A tryptophan in a loop, with a tyrosine and a pair of prolines on a nearby loop, marks the site on this target, a deazaflavin-dependent oxidoreductase of the bacterial nitroreductase family. The binder is a 119-residue nanobody. All structures and outcomes here come from computation, and none has been measured at the bench.

Target sequence: MQERTVPQEPPYLYLTTTGRRSGRPHQIEIWFTTHEGRCFVISERAESADWVRNLRREPRVTISVGSRDAAPIAARARVLAAGRERALWDAVRARSVEKYGWGDGLVVEIEPSAER

Starting binder: QVQLVESGGGLVQAGGTLKLSCAASGSISSFLEIAWYRQAPGKQRELVASIFLSGSTRYADSVKGRFTISKDNAENTLYLRMNSLKPEDTAVYYCKAPPSPVIFEDYYWGQGTQVTVSS

Modelled complex:
């Protein structure tokens, strides 16, 4: 039965940022959406969230999709510019509303790093 | 601060059914997410099922098709109907909710209810 359906996208991404003062890894459990192979997360607290401040200082992050035990993936994070990237900004927020019922916050793109 | 109290656990034979309840001390109608987690001895707490403000639900692969999450906003209660129970479903089951309707970075947990499935 389940083998004939498209698997549901899991509800959580586990995002590890580098603490901007401590230098230590800090992992959070956070809602996410995907678009063309990239993950997007939204900050309710916008620029005041510690994880946003961390990734602005050190944009190299790791992610584990769906489970803390999933193989970590190296990635690079960036905060979207709503003015210059309006179409992407709006699309990501709309996907989050569809998935969770909420999408009102600062959009952060997390792109897996290219590896050979 | 919302308090969460789980109930409905117990001992059941494999193949059986249980319905768990999580009573909240306040309104849950605007919570962005409310969920069931479980923890077996010596294992990490794992997600079982979530229900979001959108009405969407998500299930762990191990319970998909057997468990159903639902909520009753008028009674401020979250439910988990568990069918076709297996011994590997044995665990303490917890409900989890945010401390306020719009802040999901902090979570409240209930005290848990034990489910034991015998073969």
């Amino acid at each position: 039965m389940q083998e004939r359906t498209v698997p549901q996208e899991p509800p959580y991404l586990y995002l590890t940022t580098t603490g901007r003062r401590s230098g230590r890894p800090h992992q959070i459990e956070i809602w996410f959406t995907t678009h063309e192979g990239r993950c997007f997360v939204i900050s309710e607290r916008a620029e005041s969230a510690d994880w946003v401040r961390n990734l602005r200082r050190e944009p190299r992050v790791t992610i584990s999709v769906g489970s803390r035990d999933a193989a970590p993936i190296a990635a690079r994070a960036r905060v979207l510019a709503a003015g210059r990237e309006r179409a992407l900004w709006d699309a990501v927020r709309a996907r989050s509303v569809e998935k969770y019922g909420w999408g009102d916050g600062l959009v952060v793109e997390i792109e897996p790093s290219a590896e050979r | 601060q919302v308090q969460l109290v789980e109930s409905g656990g117990g001992l059941v034979q494999a193949g059986g059914t249980l319905k768990l309840s999580c009573a909240a001390s306040g309104s849950i109608s605007s919570f962005l997410e409310i969920a069931w987690y479980r923890q077996a001895p010596g294992k990490q707490r794992e997600l079982v099922a979530s229900i979001f403000l959108s009405g969407s639900t998500r299930y762990a692969d191990s319970v998909k098709g057997r468990f159903t999450i639902s909520k009753d906003n008028a009674e401020n209660t979250l439910y988990l109907r568990m069918n076709s129970l297996k011994p590997e479903d044995t665990a303490v089951y917890y409900c989890k909710a945010p401390p306020s309707p719009v802040i999901f970075e902090d979570y409240y947990w209930g005290q848990g209810t034990q489910v034991t499935v015998s073969s």

Numbering runs sequentially along each chain, without an antibody scheme. Each candidate changes the working design, meaning the best binder so far.

The first candidate changes Ser54 to Asn in CDR2, with Pro101 to Tyr and Val102 to Gly in CDR3. Ser54 hydrogen-bonds to the backbone of target Lys99 and Tyr100, Pro101 has no lasting contact, and Val102 grazes target Glu44. With these changes, the binder's predicted hold loosens. No reliable pose emerges to explain why, and the starting design stays.

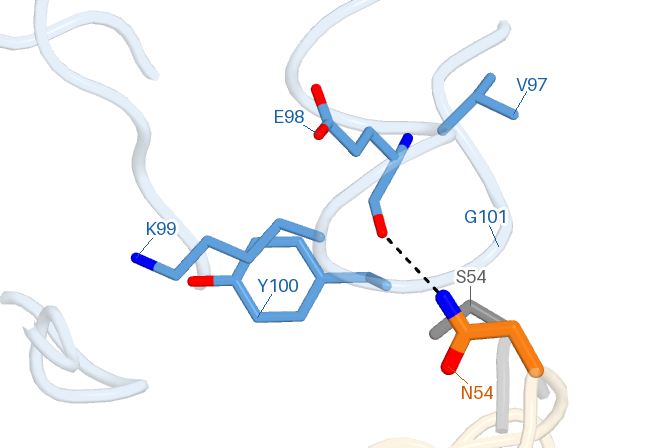
Ser54 to Asn beside target Val97 through Gly101, with the old side chain gray, the new one orange and target residues blue. These views use one predicted model apiece and draw its polar contacts as dashes; some don't hold up in repeat predictions, and the text doesn't count them.

Next, Pro101 to Tyr and Val102 to Gly come with Arg58 to Tyr in CDR2. Arg58 lies against target Gln8 and Pro11 and hydrogen-bonds to the Glu9 backbone. What this produces is tighter predicted binding, and all three changes are kept. Tyr58 gives up the hydrogen bond but adds target Pro10, while Tyr101 reaches target Glu44. Aromatic rings sit well against prolines, which may contribute. The shared CDR3 pair places the difference from the first candidate at positions 54 and 58.

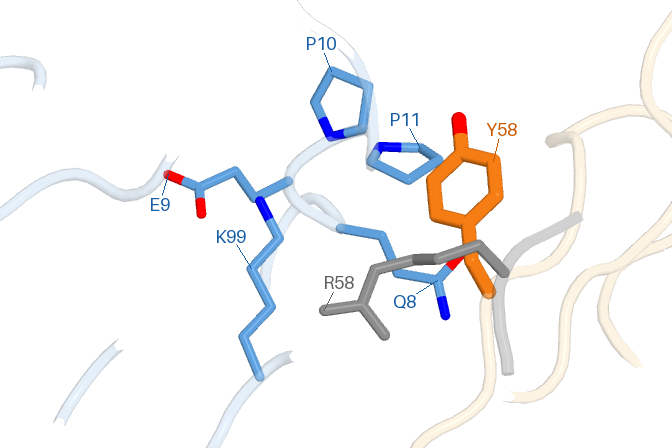
Arg58 to Tyr beside target Gln8, Glu9, Pro10 and Pro11.

Phe52 to Trp enlarges a CDR2 ring nestled among target Pro11, Trp31 and Tyr100. The prediction flags it as probably far looser than the working design, and it is dropped. The binder cannot be placed with confidence, perhaps because the indole is too large for that space.

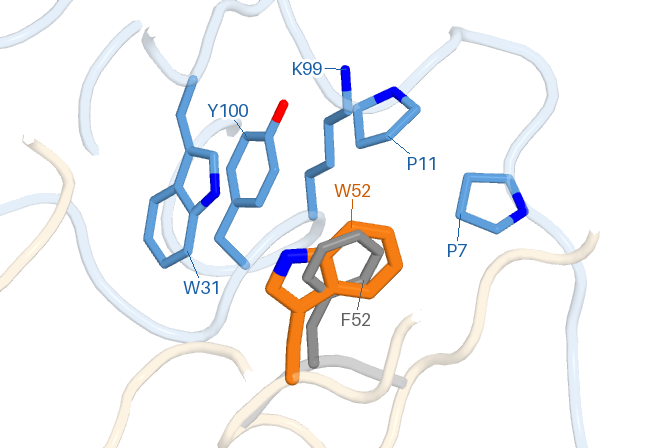
Phe52 to Trp among target Pro11, Trp31 and Tyr100.

Leu53 to Met, Ser54 to Ile and Tyr58 to Gln all fall in CDR2. The first two positions bond backbone to backbone with target Tyr100, and Tyr58 covers the target's prolines. In the model, the set seems to hurt binding badly and is discarded. There is no dependable pose, though losing the serine hydroxyl or the tyrosine ring could be costly.

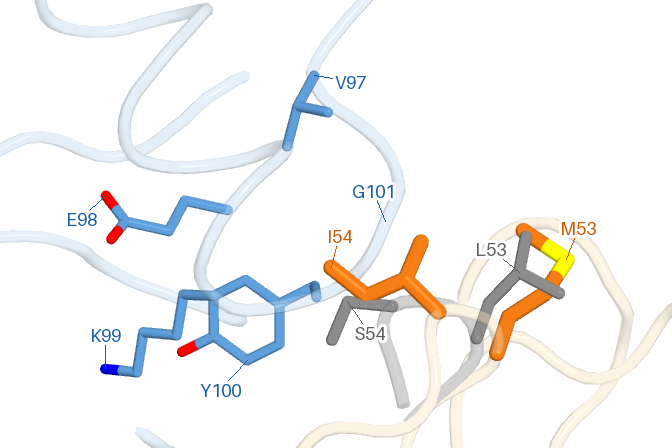
Ser54 to Ile and Leu53 to Met, laid onto the earlier pose, beside target Val97 through Gly101.

Leu32 to Arg in CDR1 comes with Phe52 to Tyr and, in CDR3, Phe104 to Trp. All three old side chains rest on target Trp31. This variant's affinity is estimated to be lower than that of the working design, which stands. Arg32 gains a salt bridge to target Glu44 and Trp104 reaches target Ile30, but Tyr52 loses target Pro11 and Leu53 leaves target Gly101. The gains may not repay a disturbed CDR2 fit.

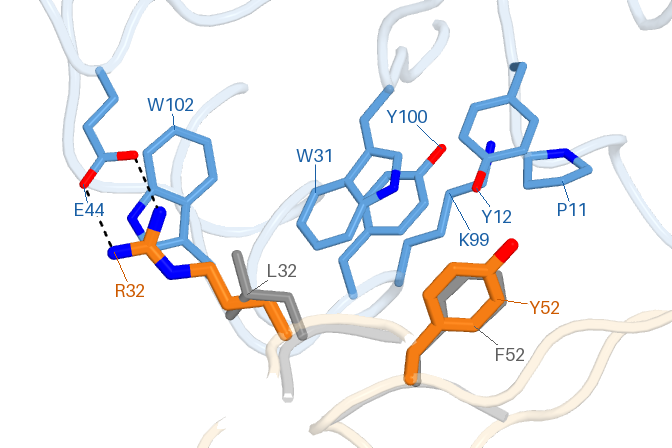
Phe52 to Tyr and Leu32 to Arg near target Pro11, Trp31, Glu44 and Tyr100.

Phe52 to Tyr is now paired with Lys96 to Asn, at a CDR3 position that brushes target Tyr12 and Glu29. Following these changes, the binder is expected to bind much less tightly, so neither is kept. Its placement is uncertain. A hydroxyl might crowd position 52, but no candidate tests that alone.

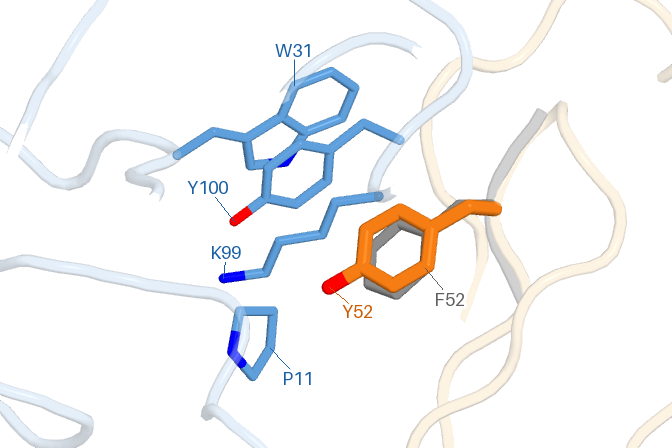
Phe52 to Tyr, laid onto the earlier pose, among target Pro11, Trp31 and Tyr100.

Another candidate combines Glu33 to Leu, Ser54 to Gly and Tyr107 to Ile. Glu33, in CDR1, hydrogen-bonds to target Tyr12 and Trp31, Ser54 bonds to the target backbone, and Tyr107, in CDR3, has no regular partner. With these changes, the modelled hold loosens, and they are set aside. No clear pose results, but neither Leu33 nor Gly54 can make side-chain hydrogen bonds, a plausible cost.

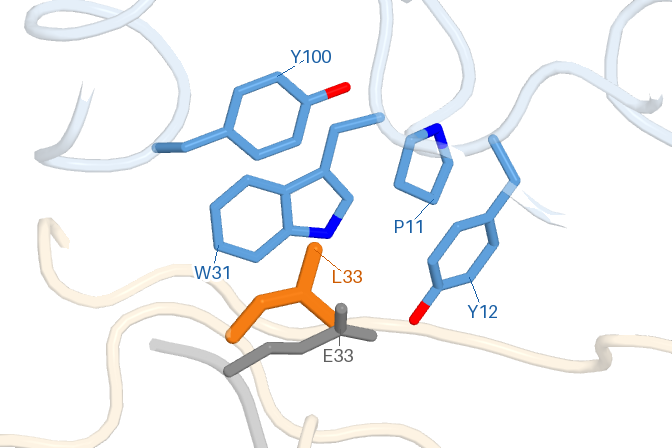
Glu33 to Leu beside target Tyr12 and Trp31.

Leu32 to Ile, Tyr58 to Asn and Tyr59 to Val follow. Leu32 leans on target Trp31 and Trp102, Tyr58 covers the prolines, and neighbouring Tyr59 skims target Gln8. What they produce is far weaker predicted binding, and the working design stays. The pose is unresolved, with the missing ring at 58 one possible cause.

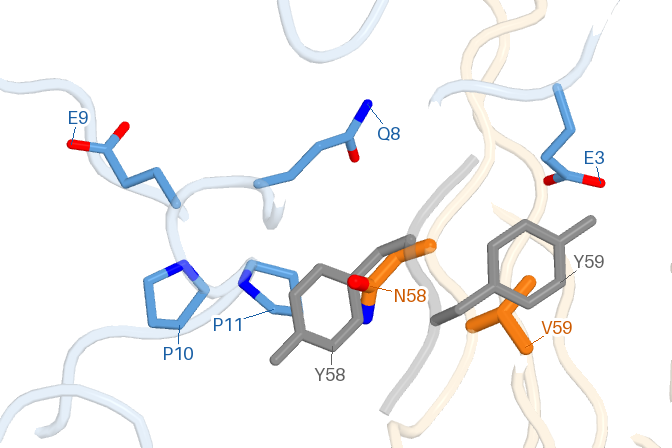
Tyr58 to Asn and Tyr59 to Val beside target Gln8 through Pro11.

Ser56 to Asn in CDR2 joins Ile103 to Leu and Phe104 to Leu in CDR3. Ser56 only just reaches target Glu98 and Lys99, Ile103 grazes target Glu29, and Phe104 rests on target Trp31. The prediction flags this set as probably tighter, and it becomes the working design. Asn56 hydrogen-bonds to the backbone of target Glu98 and Lys99, Leu103 meets target Glu44, and Leu104 stays on the tryptophan. The longer amide may bridge a gap that serine cannot, though its share is not isolated.

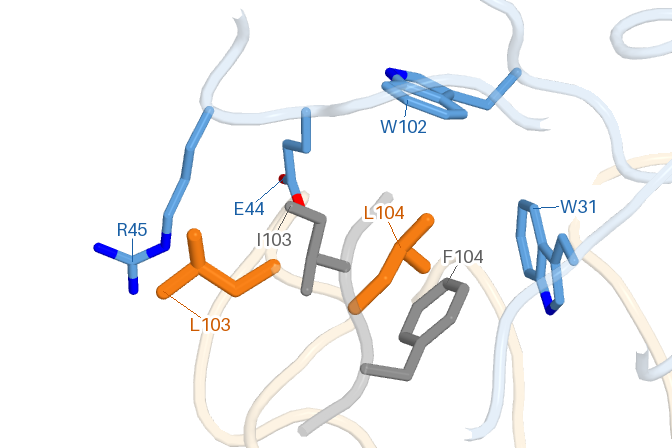
Ile103 to Leu and Phe104 to Leu near target Trp31 and Glu44, with the old binder laid onto the new pose.

Leu32 to Tyr, Tyr58 to Arg and Glu105 to Ser touch all three CDRs. Leu32 contacts target Trp31 and Trp102, Tyr58 spans target Gln8 through Pro11, and Glu105 hydrogen-bonds to target Trp51. In the model, these changes seem to hurt binding severely and are dropped. Without a trustworthy pose, their effects cannot be separated.

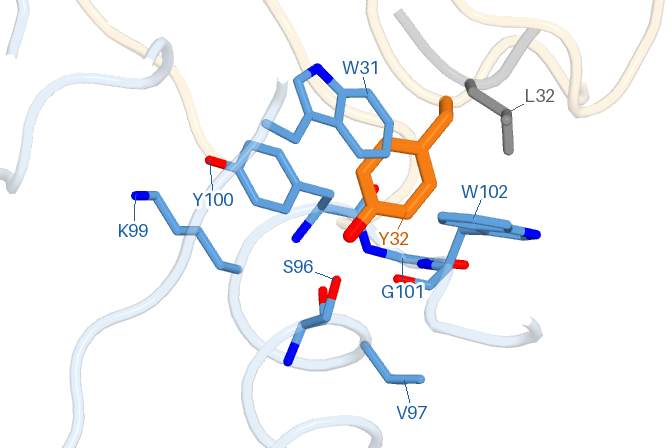
Leu32 to Tyr, laid onto the earlier pose, near target Trp31, Tyr100 and Trp102.

Ser50 to Leu in CDR2 comes with Leu53 to Asn and Gly102 to Leu. Ser50 and Gly102 lightly touch target Tyr12 and Glu44 respectively, while Leu53 lies against target Gly101. The variant's affinity is estimated to be close to that of the working design, which is retained. Leu50 takes over target Pro11 and Tyr12 from the binder's framework Leu47, Leu102 meets target Trp31, and Asn53 loses target Gly101. Gains and losses appear to cancel.

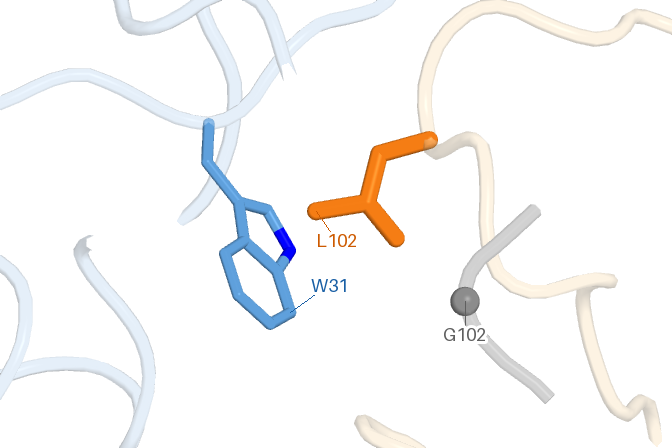
Gly102 to Leu beside target Trp31, with the old binder laid onto the new pose.

Glu33 to Ile, Phe52 to Pro and Tyr58 to Trp replace the hydrogen-bond partner of target Tyr12 and Trp31 and both rings on target Pro11. Following these changes, the binder is predicted to bind less tightly, and none is kept. The pose shifts: Ile33 has no stable contact, Pro52 retains only target Tyr100, and Trp58 keeps just the prolines. Lost central contacts probably outweigh new ones, such as the binder's framework Tyr37 bonding to target Glu29.

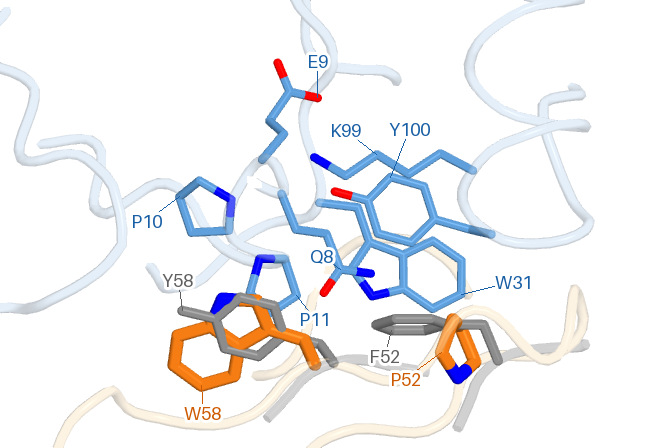
Tyr58 to Trp and Phe52 to Pro near target Pro10, Pro11, Trp31 and Tyr100.

Tyr58 to Lys, alone, replaces the ring lying along target Gln8 through Pro11. With it, the predicted hold loosens sharply, so tyrosine stays. No convincing pose is found. A flexible, charged chain likely covers the prolines less well than a flat ring.

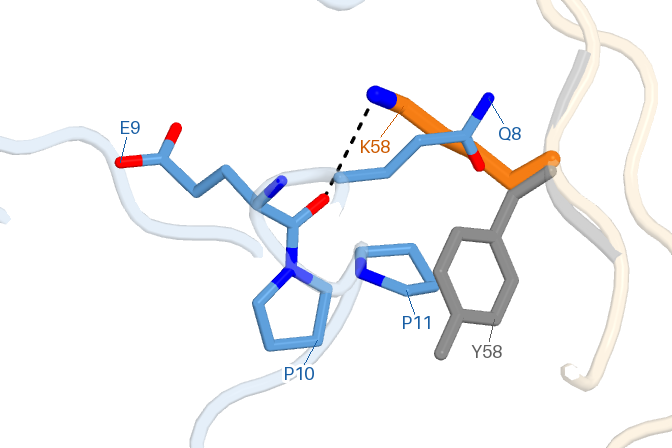
Tyr58 to Lys beside target Gln8 through Pro11.

Leu32 to Pro alters the CDR1 contact with target Trp31 and Trp102. What it produces is much tighter predicted binding, and it is adopted. Pro32 keeps only target Trp31, but binder Tyr101 now also lies on that ring and bonds through its backbone to target Glu44, while Ser50 hydrogen-bonds to target Tyr12. Compact proline may stiffen CDR1 and leave room for CDR3 to settle.

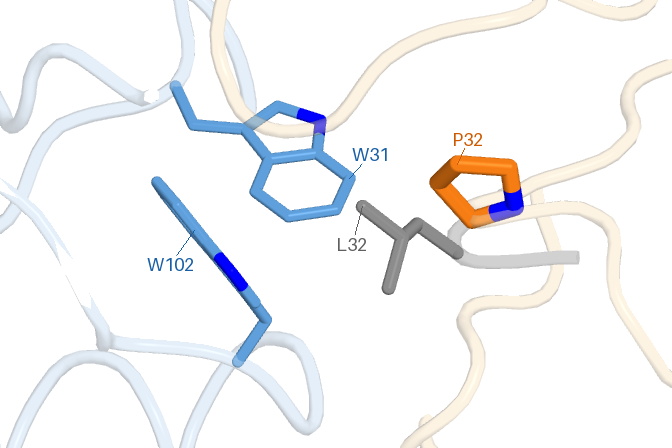
Leu32 to Pro beside target Trp31 and Trp102.

Leu53 to Ile and Ser54 to Asn change the pair bonded to the backbone of target Tyr100. The prediction flags them as probably tighter, and both are carried forward. Ile53 rests on target Gly101, and Asn54 hydrogen-bonds to the backbone of target Val97 and Glu98, replacing the earlier bonds. An amide plausibly suits this helix end. Asn54 also appeared in the weaker first candidate, so its value may depend on its surroundings.

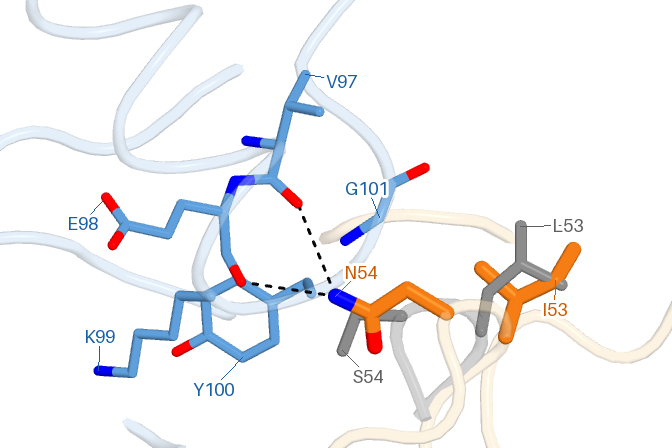
Ser54 to Asn and Leu53 to Ile beside target Val97 through Gly101.

Gly102 to Phe adds a ring where the binder now bonds backbone to backbone with target Trp31. In the model, it seems to hurt binding greatly, and glycine stays. Phe102 lies against target Glu44 and Arg45, but the backbone bond disappears, Leu103 leaves target Ile28, and Ser50 and Leu104 lose target Tyr12. The ring probably displaces CDR3. Leucine was tolerated here in an earlier combination, so the restriction may reflect ring size or the loop's newer fit.

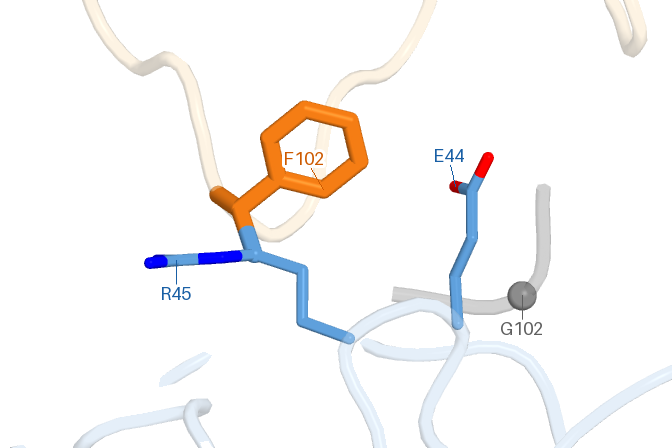
Gly102 to Phe beside target Glu44 and Arg45, with the old binder laid onto the new pose.

The best design, predicted to bind far better than the start, carries Pro32, Ile53, Asn54, Asn56, Tyr58, Tyr101, Gly102, Leu103 and Leu104.

Final binder: QVQLVESGGGLVQAGGTLKLSCAASGSISSFPEIAWYRQAPGKQRELVASIFINGNTYYADSVKGRFTISKDNAENTLYLRMNSLKPEDTAVYYCKAPPSYGLLEDYYWGQGTQVTVSS

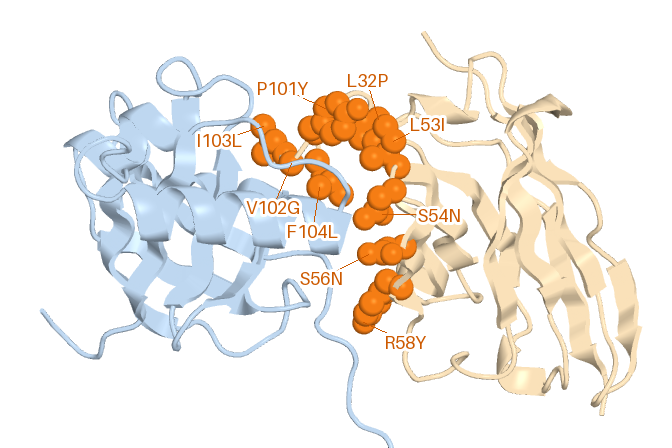
The final complex, with the target pale blue, the binder pale orange and side chains that differ from the start as orange spheres.

The predictions favor a binder that surrounds target Trp31 with a compact proline at 32, a hydrogen-bonding glutamate at 33, phenylalanine at 52 and tyrosine at 101. They favor tyrosine at 58 over the target's prolines, and amides at 54 and 56 for the backbone of target Val97 through Lys99. In CDR3, glycine at 102 bonds to the backbone of target Trp31, and leucines at 103 and 104 line the target strand from Ile28 to Ile30. Single changes support the choices at 32, 52, 58 and 102, while the rest were tested only in groups. The changes to avoid, by these predictions, are a larger ring at 52, a flexible polar or charged chain at 58, a bulky ring at 102 and, less certainly, a hydrophobic residue at 33.